# A minibinder against a Parvularculaceae ribonuclease regulator B domain protein

The starting design is a 66-residue minibinder that lays a strand and a helix against a Regulator of ribonuclease activity B domain-containing protein from Parvularculaceae. All structures and binding effects described here are inferred by computation, not measured.

Target sequence, possibly one domain of the protein: MVLGNLFRRKRKPVMGSPRANDAVRERLRAYGDDGERIRHILHYAYPDADRELHMRPAIIETLIARGFGVSDAAVASGIVLEHFETVAPDTFDIVTAELSAWFAERGWEYDGWECEVLKKDEKSGD

Starting binder: MKIRIYISSNLKKLAKAAYKYIKEILGLKKVKIYFFSVKKDKIYEIDVNDIDEEEFEKIYEELEKQ

Folding the sequences together gives this model.
């Protein structure tokens, strides 16, 4: 028995974790985007199993009530939600951690995000 | 040209959703997308200029094989 495997399981990155978000922020900085400007953001979630699909309408209704834009996207089993926010760690990582836990409690997996790239001093929304 | 960046553990599912959202909901015609694959620690660059969903999926699948 390999001791390291016994005490720590190797896993794919957890989407929405600070570490995963830092990787994206590092790439944003390479494009001149420090992540501090409010921009359009999408988040993606999928059910863990087909039987969790029955919760989809209630999940959508709740997310809309929380102020998110929500669509079923073209992948009928998934949810796309949107909002405007910075991707700075102090605020954004709280959002992604909360969404990840919120979906997990409902049998759904939070599976990533995407955002506009906004260079420093570039006008948004055009 | 608008620029967007994605992160996901399953880019195939998100690429389909993203393509349709960008084209059908946002109505964007010229978008440069960077897919950041955390699994491969690589960025894939795709220009979405009036290609259809099937072409987009083929490009994405080819990039994932690398």

The binder's first strand pairs with the edge of the target's sheet through backbone hydrogen bonds to Trp113, Cys115 and Val117. On one side of this strand, binder Ile5 and Ile7 meet the target helix around Val24. On the other, binder Arg4 and Tyr6 join the binder's first helix in covering the sheet face around target Tyr44 and Glu114.

Each candidate is made from and compared with the parent sequence, meaning the best design so far.

## The first helix and the paired strand

K13R is predicted to bind more weakly than the starting design. Binder Lys13, early in the first helix, rests against target Tyr46 and hydrogen bonds to it through the backbone. Arginine preserves the charge, but the candidate has no reliably modelled complex, so contacts cannot explain the loss.

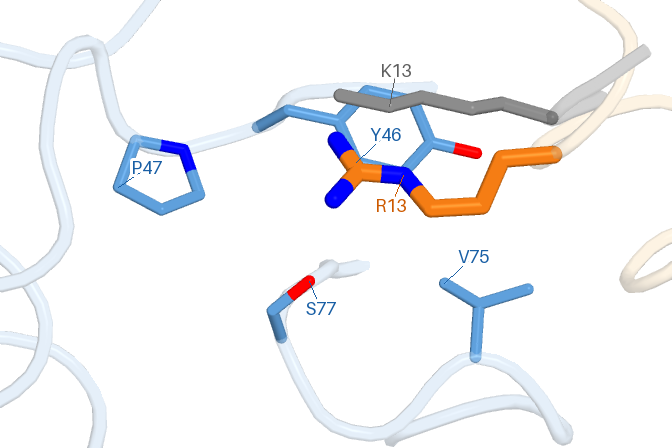
K13R overlaid on the parent's pose, with the old side chain gray, the new one orange, and target Tyr46, Pro47 and Val75 blue. In every panel, a dashed line is a polar contact in that particular model; the text counts only contacts that most of the models share.

A17Q comes out behind in the prediction. Binder Ala17 faces target Tyr44 and Val75 from the helix. Glutamine's placement is uncertain, but a longer, polar side chain may suit this close, largely nonpolar contact less well than a methyl group.

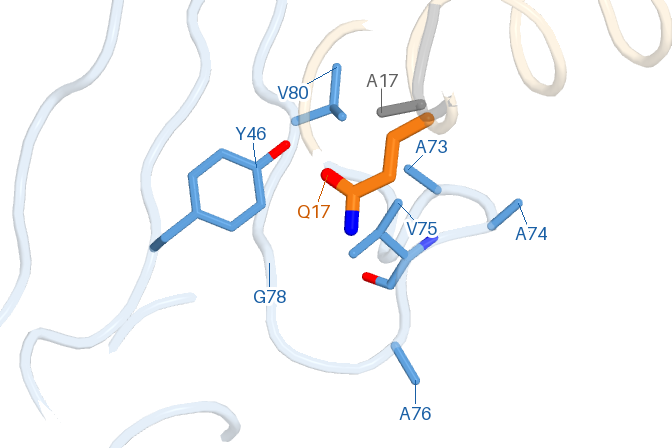
A17Q overlaid on the parent's pose, near target Ala73, Val75 and Val80.

With I7R, predicted affinity is lower. Binder Ile7 sits among target Met15, Ala20, Val24 and Trp113 while its backbone pairs with Trp113. No dependable binding mode emerges for arginine, plausibly because burying a charge in this hydrophobic pocket is costly.

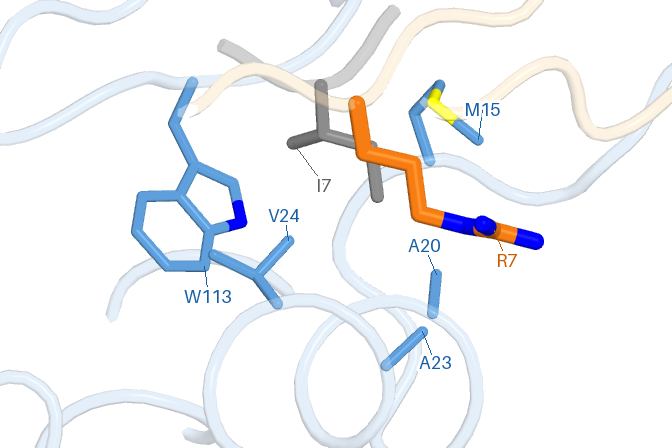
I7R among target Met15, Ala20, Val24 and Trp113.

A18L is predicted to diminish binding. Ala18, in the binder's helix, only grazes target Tyr44. A light contact need not mean room for a branched side chain, though the modelled complex is too uncertain to establish a clash.

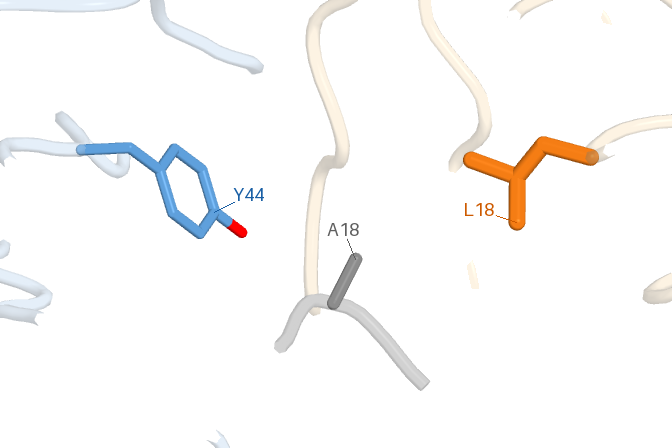
A18L overlaid on the parent's pose, beside target Tyr44.

The Y21V candidate is predicted to bind more weakly. Binder Tyr21 reaches from the helix to target Leu42, Ser71 and Val80 and hydrogen bonds to Glu82. Valine has neither the ring's reach nor its hydroxyl, a likely reason why the candidate finds no convincing fit.

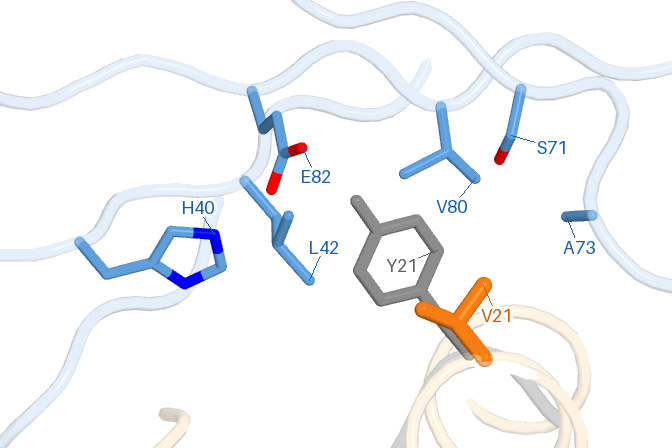
Y21V overlaid on the parent's pose, with target Leu42, Ser71, Val80 and Glu82.

Together, R4Y, Y21R and I43Q come out behind in the prediction. In the parent, binder Arg4 forms a salt bridge with target Glu114 and a hydrogen bond with His40, binder Tyr21 covers the sheet, and Ile43 in the binder's third strand touches target Arg27. The new contacts cannot be placed reliably, and no one mutation can be blamed. The starting design remains the parent sequence.

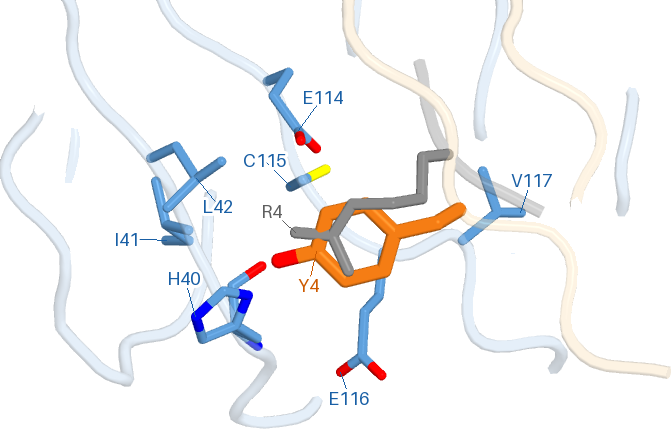
R4Y overlaid on the parent's pose, near target His40, Glu114 and Glu116.

Y6L is predicted to boost binding, and this candidate becomes the parent sequence. Binder Tyr6 lies against target Tyr44 and Glu114 and hydrogen bonds to the latter. Leucine keeps both neighbours without that bond, suggesting that a compact hydrophobic fit matters more here than the hydroxyl. Elsewhere, binder Tyr34 takes over from Ile43 against target Arg27, and binder Tyr21 loses touch with target Val80.

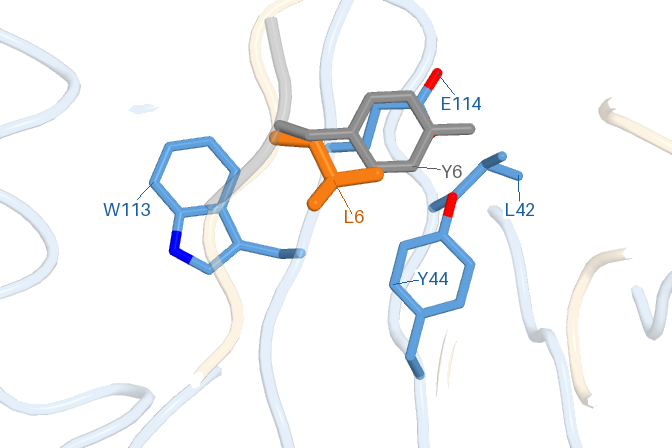
Y6L beside target Leu42, Tyr44 and Glu114.

## The target's hydrophobic pocket and sheet face

Predicted affinity is far lower with I7E. Glutamate replaces the binder isoleucine lodged against target Met15, Ala20, Val24 and Trp113, and no trustworthy complex results. Since charges of both signs fare poorly, the pocket probably needs a nonpolar occupant.

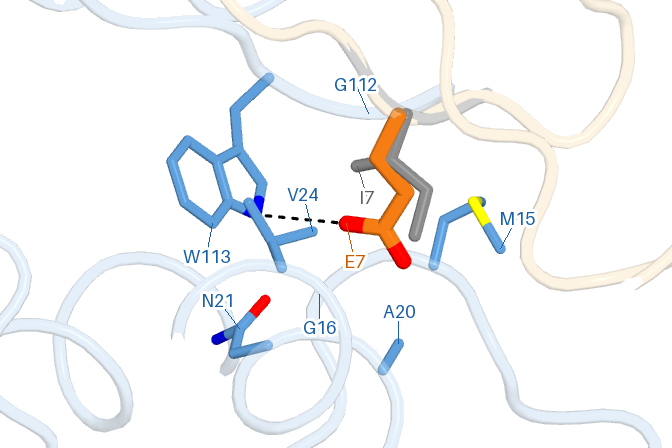
I7E among target Met15, Ala20, Val24 and Trp113.

R4E is predicted to bind more weakly. It removes the binder arginine that engages target His40 and Glu114. The resulting arrangement is unresolved, but an acid beside target Glu114 and Glu116 would be expected to turn attraction into repulsion.

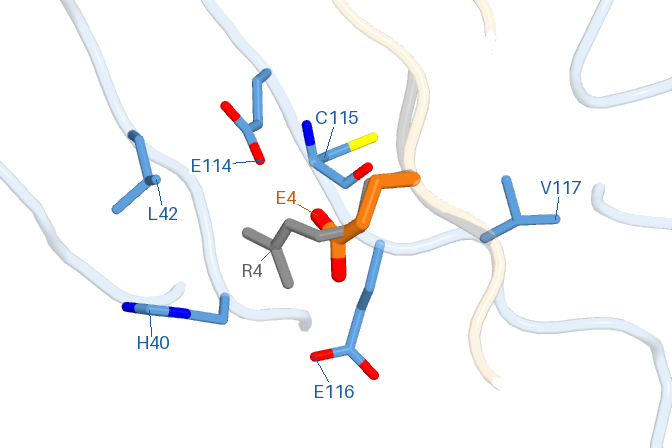
R4E near target His40, Glu114 and Glu116.

A18L, now made alongside Leu6, comes out far behind in the prediction. In this parent, binder Ala18 just brushes target Tyr44 and Val80. Leucine again leaves the binder without a settled position, so its difficulty is not peculiar to having tyrosine at position 6.

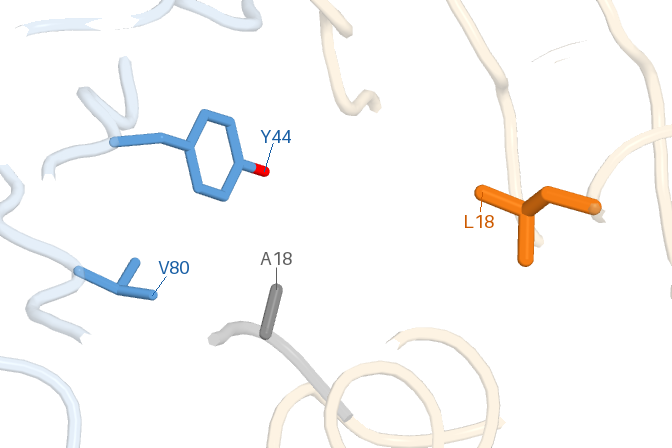
A18L overlaid on the parent's pose, beside target Tyr44 and Val80.

A18K leaves predicted binding about the same and is not kept. Lysine makes fuller contact with target Tyr44 than alanine does, and binder Tyr21 regains target Val80. Size alone therefore cannot explain the leucine results; perhaps a flexible, unbranched chain adapts where a branched one cannot.

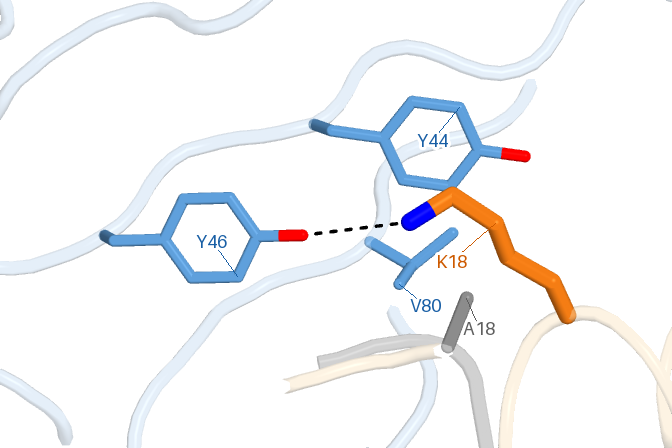
A18K with target Tyr44, Tyr46 and Val80.

## The ends of the paired strand and the adjoining helix

With I3W, predicted affinity is essentially unchanged, and the parent sequence stays as it is. Binder Ile3 touches target Tyr31 and Val117 and pairs with the Val117 backbone. Tryptophan retains the Val117 interactions but not Tyr31, while binder Tyr21 picks up target Val80 and binder Arg4 loses its packing against target Glu114. Backbone pairing may matter more here than side-chain size.

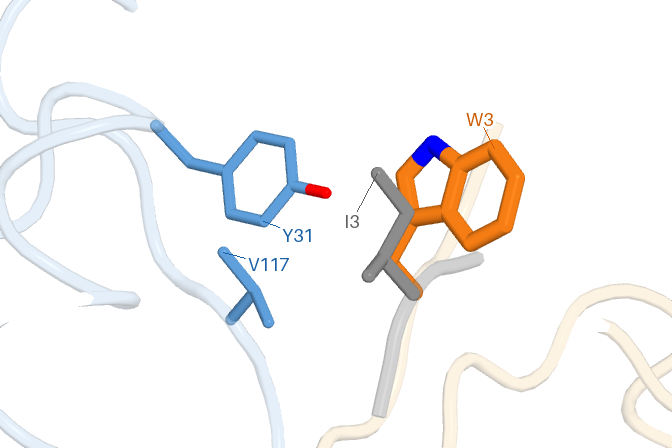
I3W beside target Tyr31 and Val117.

K13R, made this time in the Leu6 parent, is predicted to bind far more tightly and is carried forward. Binder Lys13 simply leans on target Tyr46, whereas arginine keeps that contact and forms salt bridges with target Glu109 and Asp111. Its broad guanidinium group is well suited to spanning neighbouring acids. Binder Leu14 also settles against target Tyr46, Asp111 and Gly112, although binder Ile3 and Ile5 lose target Tyr31 and Leu28, respectively, and binder Ser8 gives up a hydrogen bond to target Asp111.

The same mutation lowers predicted affinity in the starting design, which differs only at position 6. Leu6 may let the helix sit so that arginine can reach the acids.

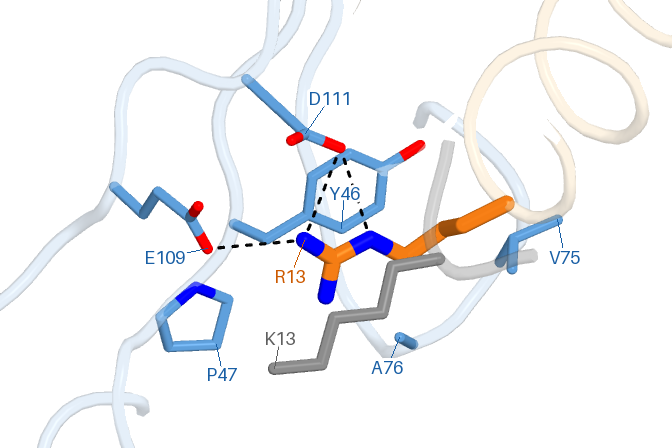
K13R with target Tyr46, Glu109 and Asp111.

The combination of S9I, A18S and D50N comes out ahead in the prediction, and all three enter the parent sequence. In the binder loop after the first strand, Ile9 loses serine's hydrogen bond to target Asp111 but keeps the backbone pairing there and the contact with target Met15. Binder Ser18 adds a hydrogen bond to target Glu114 with little extra bulk. Binder position 50, in another loop, has no consistent target contact before or after. Binder Ile3, Ile5 and Ala17 regain target Tyr31, Leu28 and Val75, respectively. The gain cannot be assigned to any single mutation.

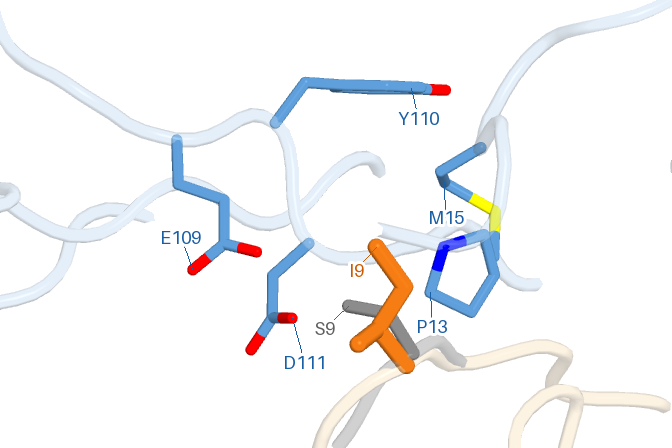
S9I near target Pro13, Met15 and Asp111.

## Around target Val75 and Tyr31

A17Q, Y19R and Y34I together are predicted to diminish binding greatly. Binder Gln17 keeps target Tyr44, trades packing against Ala73 and Val75 for Ala74 and Val80, and hydrogen bonds to the Val75 backbone. Binder position 19, also in the helix, makes no lasting target contact as either residue. In the binder's second strand, Ile34 still touches target Tyr31 but lacks tyrosine's hydrogen bond to it and its contact with target Arg27.

Elsewhere, binder Ile9 reaches target Val14 and binder Glu45 hydrogen bonds to target Tyr31, while binder Ser8 loses its bond to the target Asp111 backbone. New contacts evidently do not guarantee improvement. A17Q is a suspect given its earlier result alone, but its share here is unknown, and none of the three is kept.

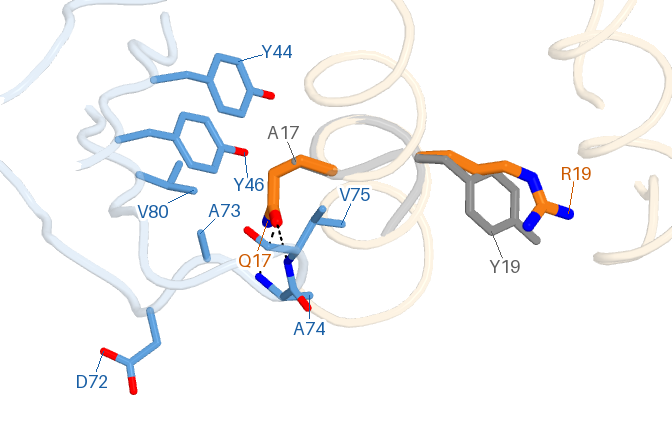
A17Q and Y19R, with target Tyr44, Ala73, Ala74, Val75 and Val80.

K16E is predicted to bind far more weakly and is dropped. Both lysine and glutamate at this binder helix position touch target Val75, so the contacts do not explain the loss. One possibility is that reversing the charge is unfavourable near a target surface rich in acids.

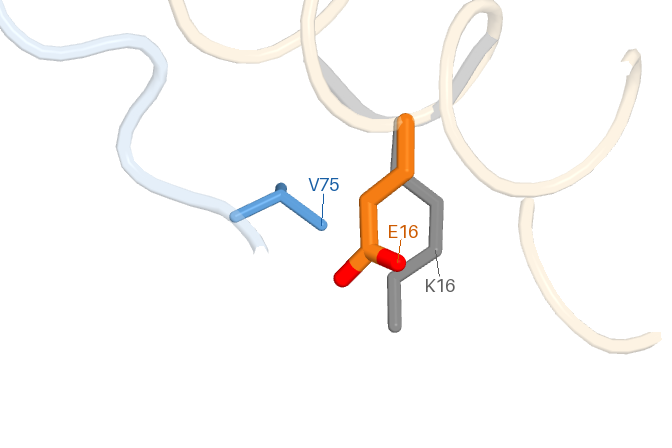
K16E beside target Val75.

## The whole interface

The best design overall carries Y6L, S9I, K13R, A18S and D50N. Its predicted affinity is far higher than the starting design's, and its interface is modelled with confidence.

Final binder: MKIRILISINLKRLAKASYKYIKEILGLKKVKIYFFSVKKDKIYEIDVNNIDEEEFEKIYEELEKQ

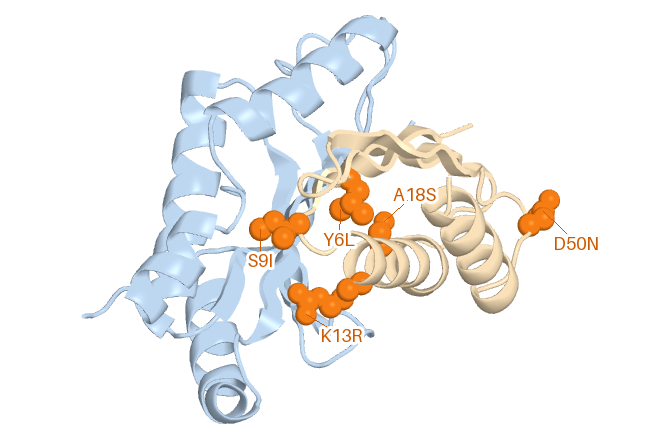
The final complex, with the target pale blue, the binder pale orange and the side chains that differ from the start shown as orange spheres.

The predictions favor a binder strand that pairs along the target's sheet edge from Asp111 to Val117, with hydrophobic binder Ile5 and Ile7 facing the target helix. Toward the sheet face, they favor leucine over tyrosine at binder position 6, and arginine at position 4 beside target Glu114. Binder position 3 accepts isoleucine or tryptophan.

On the binder helix, the predictions favor Arg13 against target Glu109 and Asp111, provided Leu6 accompanies it. They also favor keeping Lys16, a small Ala17, and Tyr21 with its ring on the sheet and its hydroxyl toward target Glu82. Binder position 18 tolerates alanine or lysine, while Ser18, Ile9 and Asn50 are supported only as a group. The changes to avoid in the binder, by these predictions, are a charge at position 7, an acid at 4 or 16, glutamine at 17, leucine at 18 and valine at 21.